The target is an RNA polymerase sigma-70 region 4 domain-containing protein from unclassified Caudoviricetes. Its binding site runs mainly along two helices, where a strip of hydrophobic side chains is bordered by charged, mostly acidic ones.

Target sequence: MTSQEKKQYLSQYLYICDEIEDLLHDLEEWYTIAGKVTASYSGTPGGGSSDKLNSVVAKILEIKDSCAERLERMEGLKHSIEQAVASVDEIELKRILRRRYIRGWNFQQIADSLNYSYRQVTRLHGIALRKVDENLLI

The starting design is a 73-residue minibinder with an N-terminal loop and two helices: MSRLSKGDGSRSPIEVIKLKIRLFRKIVELIKEFIEEARKKGAKAEEVKFLREAVKELEAWIKELKEVVKKLR

The predicted pose of the binder on its target:
Amino acid sequence: MTSQEKKQYLSQYLYICDEIEDLLHDLEEWYTIAGKVTASYSGTPGGGSSDKLNSVVAKILEIKDSCAERLERMEGLKHSIEQAVASVDEIELKRILRRRYIRGWNFQQIADSLNYSYRQVTRLHGIALRKVDENLLI
Amino acid sequence: MSRLSKGDGSRSPIEVIKLKIRLFRKIVELIKEFIEEARKKGAKAEEVKFLREAVKELEAWIKELKEVVKKLR
């Protein structure tokens, strides 16, 4: 695997975390809609409130199913990525990989945390990617 | 850390999942309140069956989310 392919694989955990956050935002919107529908409930025969709430709850269940799928993938990926990071012997390189791909810190945050320059972090990150054992990536 | 949707500038996967737990709990309470009001106004058990089943599904899901929080640290 190229370093770019390894980077793409290692980034999957963070991308799933971002997708789960996007689904949280969608869930907040549907919760607001549900609140409006329930507040307007009158019990009128043929009223739209009952049909509307059922439709809103069905959407909420769809979002729940999407979250469940992604959480299952996220747990497996986290374990795989932790194993791949552990395969790199050099402690400084492990620290960069763990901060980047497990904690989700950007390079400036990593640099600040390790008292490195930004350029030093990007350089060490490139070396770390080359040392990741690609056989541990699925 | 994911930087989406929280507004504070800092977020972990565990914090995102905790927010989901709170929001799913609020949704469950809202549906339960609707079911109670509909039944007071004469709704039959069959008319709220979907919503009762959704509550059961969401409550089971909340338990699963709590287990995920434990696994993710």
């Amino acid at each position: 695997m190229t370093s770019q392919e390894k980077k793409q694989y290692l980034s999957q955990y963070l991308y799933i975390c971002d997708e789960i956050e996007d689904l949280l935002h969608d869930l907040e919107e549907w919760y607001t809609i549900a609140g409006k529908v329930t507040a307007s409930y009158s019990g009128t025969p043929g009223g739209g409130s009952s049909d509307k709430l059922n439709s809103v709850v069905a959407k909420i269940l769809e979002i729940k199913d999407s979250c469940a799928e992604r959480l299952e993938r996220m747990e497996g990926l986290k374990h795989s990525i932790e194993q791949a990071v552990a395969s790199v012997d050099e402690i400084e390189l492990k620290r960069i990989l763990r901060r980047r791909y497990i904690r989700g810190w950007n390079f400036q945050q990593i640099a600040d945390s390790l008292n490195y320059s930004y350029r030093q972090v990007t350089r060490l990150h490139g070396i770390a990617l080359r040392k990741v054992d690609e056989n541990l990536l699925i | 850390m994911s930087r989406l949707s929280k507004g504070d500038g800092s977020r972990s996967p565990i914090e995102v999942i905790k927010l989901k737990i709170r929001l799913f709990r609020k949704i469950v309470e809202l549906i339960k309140e609707f079911i109670e009001e509909a039944r007071k106004k004469g709704a039959k058990a069959e008319e709220v069956k979907f919503l009762r089943e959704a509550v059961k599904e969401l409550e089971a899901w909340i338990k699963e989310l709590k287990e995920v929080v434990k696994k993710l640290r």

All structures and binding effects here come from computation, not from experiment. Each variant is compared with the parent, the best design so far, and mutations always refer to the binder.

Q: What does L23R/L51K/W61Y/L72W do?

A: It is predicted to weaken binding greatly. Binder Arg23 pairs with target Glu28 but gives up leucine's packing against target Leu27 and Tyr31. Binder Lys51 leaves target Leu53 and Val57, and Tyr61 loses tryptophan's contacts with target Cys67, Ala68 and Leu71. Although binder Trp72 reaches more of the target, the pose shifts, perhaps because charges now occupy hydrophobic positions.

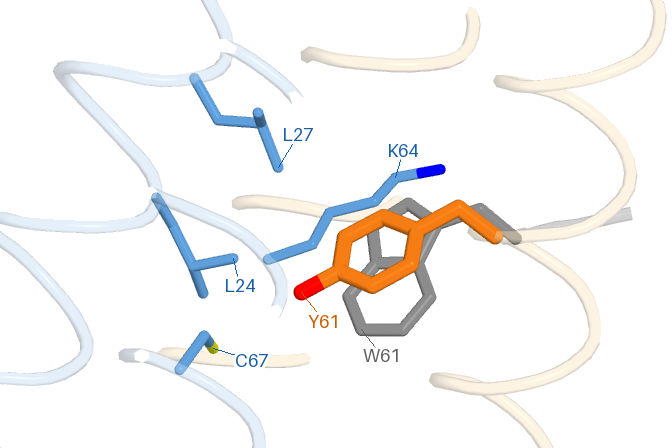
W61Y near target Leu24, Leu27, Lys64 and Cys67, with the old binder overlaid on the new pose (old side chain gray, new orange, target blue). The close-ups each come from a single predicted structure, whose polar contacts are dashed; the text follows the consensus of the predictions, so the two can differ.

Q: How does I27G/L58H/L65F fare?

A: This is a much poorer predicted binder. Binder Ile27 nestles among target Leu27, Tyr31 and Ile60, a space glycine cannot fill; glycine also tends to destabilize helices. Binder His58 hydrogen-bonds to target Tyr31 and Phe65 rests on target Leu71, apparently without compensating.

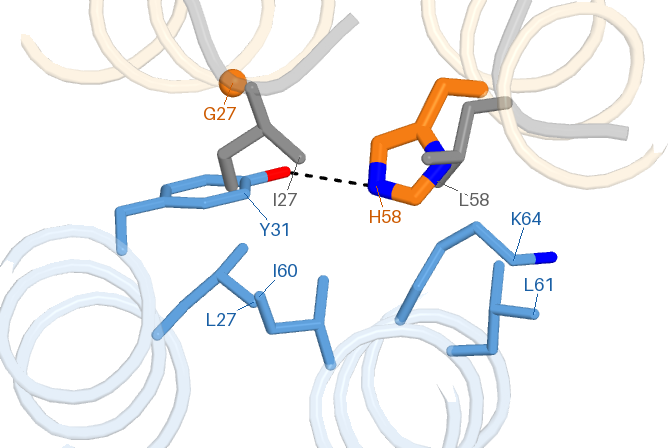
L58H and I27G beside target Leu27, Tyr31, Ile60 and Leu61.

Q: What follows from F24W/L30K/F34Y?

A: These mutations are predicted to be tolerated, and the parent stays. Binder Trp24 keeps target Leu27 and Lys64, while Tyr34 preserves phenylalanine's packing and hydrogen-bonds to the backbone of target Ser50. Binder Lys30 still lies against target Tyr31, its long carbon chain plausibly standing in for leucine.

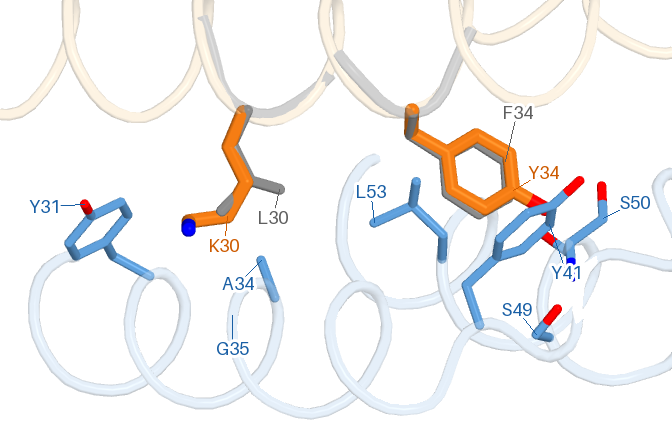
F34Y and L30K with target Tyr31, Tyr41, Ser50 and Leu53.

Q: What about K41A/F50L/K71L/L72I?

A: It is predicted to be severely damaging. In the parent, Phe50 covers target Asn54, Val57 and Ala58, and Leu72 meets target Met74. The variant cannot be placed reliably on the target, so no new contacts explain the result.

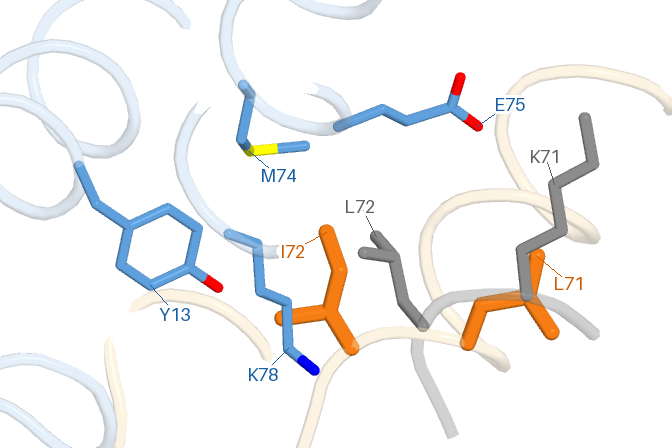
L72I and K71L with target Tyr13, Met74, Glu75 and Lys78.

Q: How does S2Y/L4F/I31L/L58F compare?

A: Binding is predicted to weaken. The binder's loop loses both Ser2's hydrogen bond to target Asp18 and Leu4's contact with target Glu21. Binder Leu31 keeps target Val57. The larger Phe58 reaches target Ile60 as binder Ile27 loses it, which may reflect crowding.

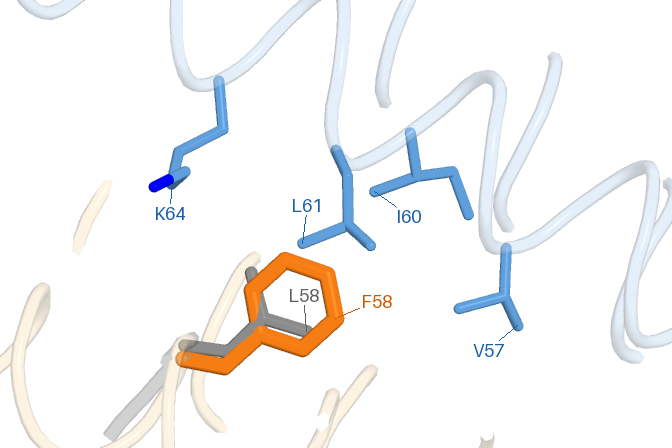
L58F beside target Val57, Ile60, Leu61 and Lys64.

Q: What happens with M1T/L19Y/I31Y/E37R?

A: Predicted binding weakens sharply. Binder Tyr31 leaves isoleucine's partner, target Val57, and hydrogen-bonds to the backbone of target Tyr31 and Gly35 in a shifted pose. Binder positions 19 and 37 lose target Leu24 and Tyr41, respectively. The ring at binder position 31 may be too bulky for the original fit.

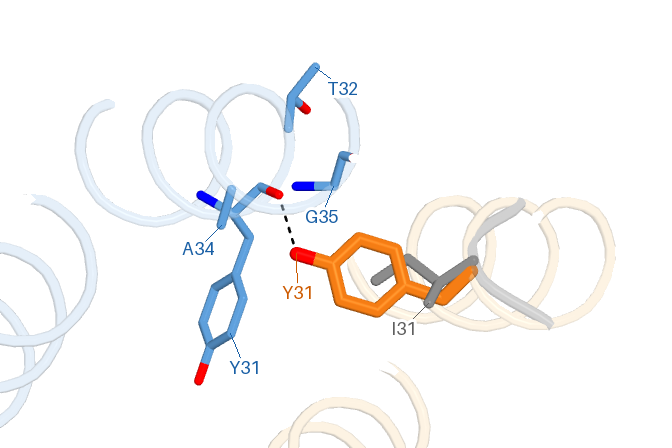
I31Y near target Tyr31, Thr32, Ala34 and Gly35, with the old binder overlaid on the new pose.

Q: What is the effect of R11D/K41Y/F50R/E57Q?

A: The variant is a far poorer predicted binder, with no dependable modelled placement. The mutations remove the charges that pair with target Glu21 and Lys64, and replace the ring over target Val57 with arginine. Both unplaceable variants so far lack binder Phe50, which suggests it matters, though neither isolates it.

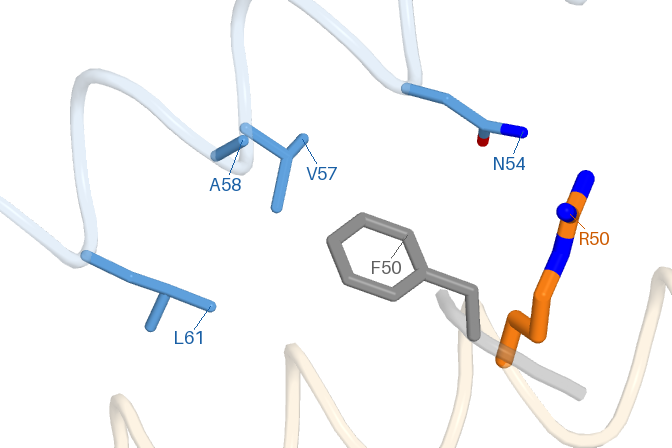
F50R near target Asn54, Val57, Ala58 and Leu61, with the variant overlaid on the parent's pose.

Q: And R3H/R11V/E37V/E57K?

A: Predicted binding is essentially unchanged. Binder positions 11 and 57 lose their salt bridges to target Glu21 and Lys64, but Lys57 also removes an acid from beside target Asp65, and Val37 contacts target Tyr41 and Ser42. The bridges seem dispensable in this combination.

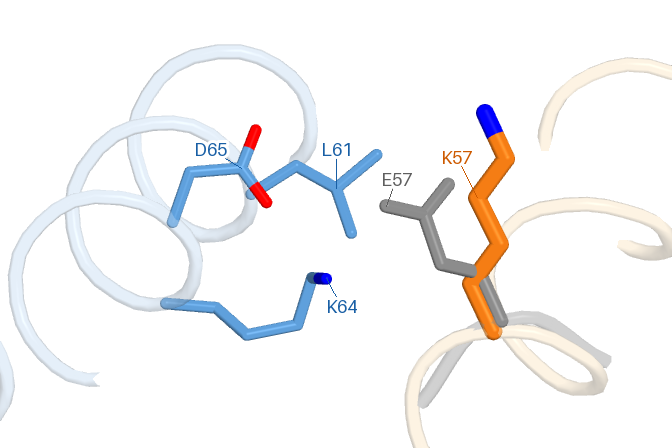
E57K beside target Leu61, Lys64 and Asp65.

Q: How does I17W/L30M/F34L fare?

A: It is predicted to be highly damaging. Binder position 17 moves from target Leu71 to Ile20, Glu21 and Leu24. Binder Met30 only grazes the target, and Leu34 loses target Ser50. Added bulk at one end of the helix and looser packing at the other could both contribute.

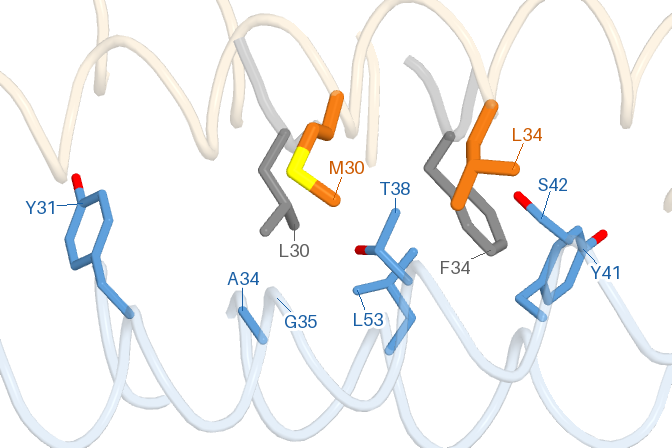
F34L and L30M with target Tyr31, Thr38, Tyr41 and Leu53.

Q: What does M1E/R11E/V68T do?

A: The set is predicted to be tolerated, leaving the starting design as parent. Binder Glu11 loses arginine's bridge to target Glu21, while Thr68 settles against target Leu71 and hydrogen-bonds to target Glu75. These effects may cancel.

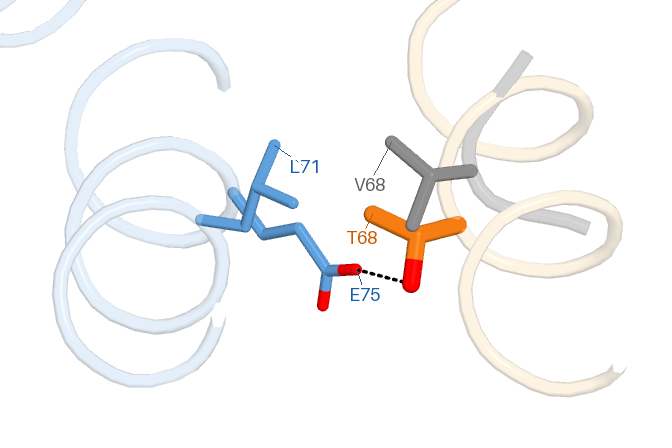
V68T beside target Leu71 and Glu75.

Q: What follows from D8E/V16I/L19E/K71R?

A: It is predicted to strengthen binding, and all four mutations carry forward. Binder Ile16, a carbon larger than valine, adds contact with target Ile20. Arg71 forms a salt bridge with target Glu75, which lysine only brushes. Binder Glu19 retains target Leu24, and Glu8 has no lasting partner. The added packing and charge pair are likely contributors, though neither is tested alone.

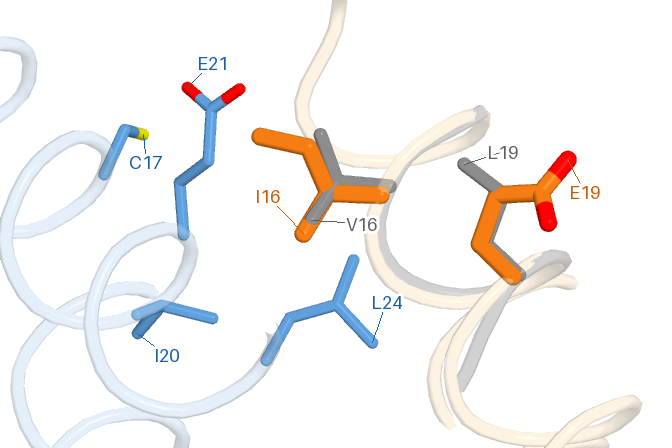
V16I and L19E with target Cys17, Ile20, Glu21 and Leu24.

Q: How does K20M/K26D/V55A compare?

A: This is a better predicted binder and becomes the parent. Binder Met20 gives up lysine's hydrogen bond to the target backbone, keeps target Ile20, Leu24 and Cys67, and adds target Leu23. An uncharged, flexible chain plausibly suits this hydrophobic patch. Binder Asp26 still meets target Tyr31 and Ala55 makes no stable contact, but either could contribute.

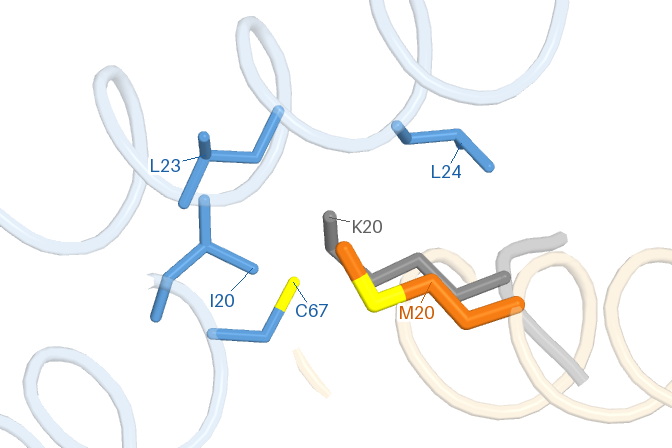
K20M among target Ile20, Leu23, Leu24 and Cys67.

Q: What about R3Y/P13M/F34E?

A: Predicted binding holds level, so the parent stays. In this parent, Arg3 forms salt bridges with target Asp18 and Glu21; tyrosine loses these but hydrogen-bonds to both through its backbone. Binder Glu34 loses target Tyr41 and Ser50, while Met13 adds target Ile20 and Met74, possibly offsetting the losses.

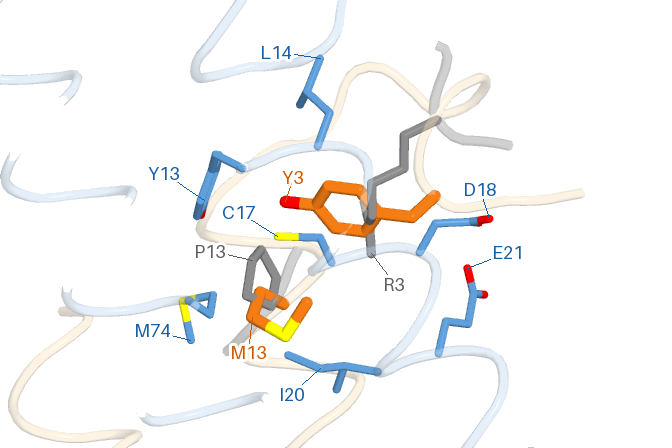
R3Y and P13M near target Cys17, Asp18, Ile20, Glu21 and Met74.

Q: What happens with S2T/R3V/L4A/L72P?

A: The mutations are predicted to be damaging. Binder Val3 loses arginine's salt bridges and packing, Ala4 no longer reaches target Tyr15, and Pro72, ill suited to a helix, loses target Met74. Both ends of the binder appear to loosen.

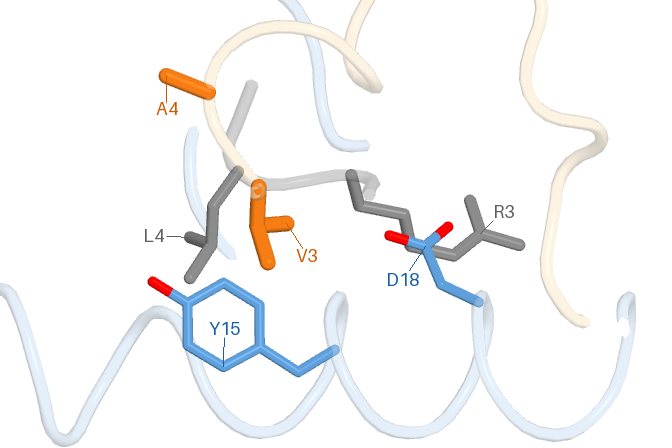
R3V and L4A near target Tyr15 and Asp18, with the old binder overlaid on the new pose.

Q: What is the effect of R3Y/L4F/K41R?

A: It is predicted to be neutral and is not kept. Binder position 3 again loses its bridges, but Phe4 now lies against target Leu14, Cys17, Arg103 and Gly104, and Arg41 hydrogen-bonds to the backbone of target Ser42. The new contacts may substitute for the old.

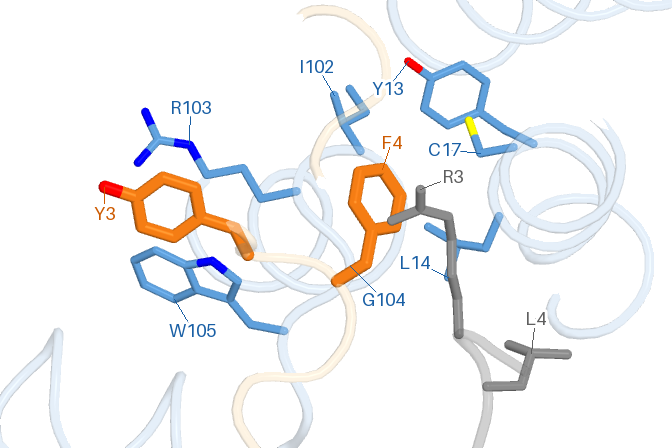
R3Y and L4F near target Leu14, Cys17, Arg103 and Gly104, with the old binder overlaid on the new pose.

Q: How does L23F/A43E/V68R fare?

A: It is a poorer predicted binder. Binder Arg68 gains salt bridges to target Glu72 and Glu75, but Phe23 trades target Tyr31 for target Leu24. Binder Ile16 and Met20 lose target Leu24 and Ile20, respectively, suggesting that the ring disturbs nearby packing.

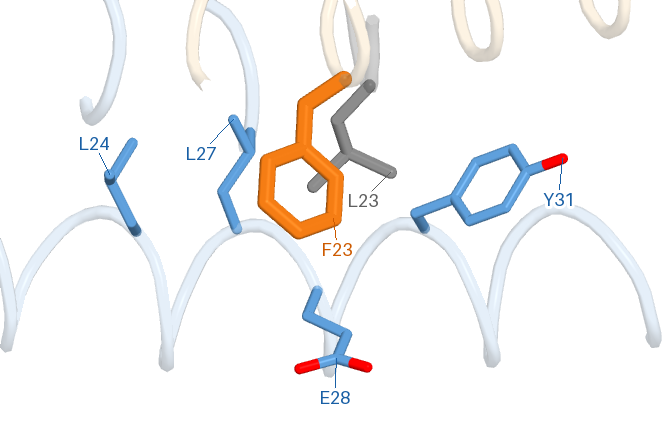
L23F beside target Leu24, Leu27, Glu28 and Tyr31.

The best predicted binder overall combines D8E/V16I/L19E/K71R with K20M/K26D/V55A: MSRLSKGEGSRSPIEIIKEMIRLFRDIVELIKEFIEEARKKGAKAEEVKFLREAAKELEAWIKELKEVVKRLR

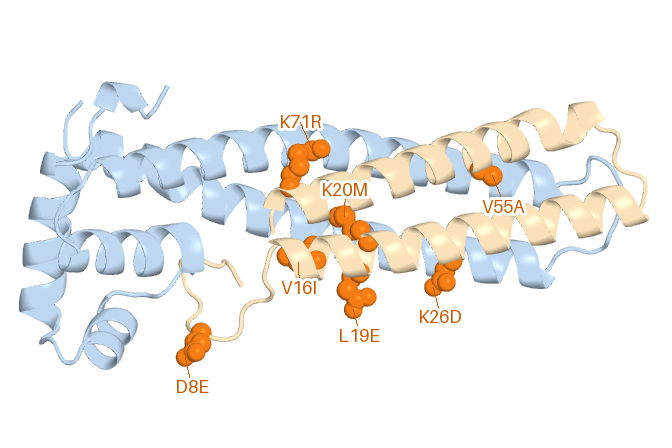
The final complex, with the target pale blue, the binder pale orange and side chains that differ from the start as orange spheres.

For this target, the predictions favor a continuous hydrophobic face of well-fitted side chains. On the binder's first helix, that means Ile16 and Met20 against target Ile20 and Leu24, with aliphatic residues at 17, 23, 27 and 31 and an aromatic at 24. On its second, they favor aromatic Phe50 and Trp61 with leucines at 51, 58 and 72. At the edges, binder Arg3 and Arg71 complement target acids, although binder positions 3, 11, 34 and 57 accept different chemistry in some combinations.

Because mutations come in groups, single-position lessons remain inferences. The predictions disfavor glycine at binder position 27, replacing Phe50, bulky rings at 17, 23 or 31, charges at 23 and 51, and stripping contacts from the chain ends. They favor new salt bridges where the hydrophobic packing stays intact.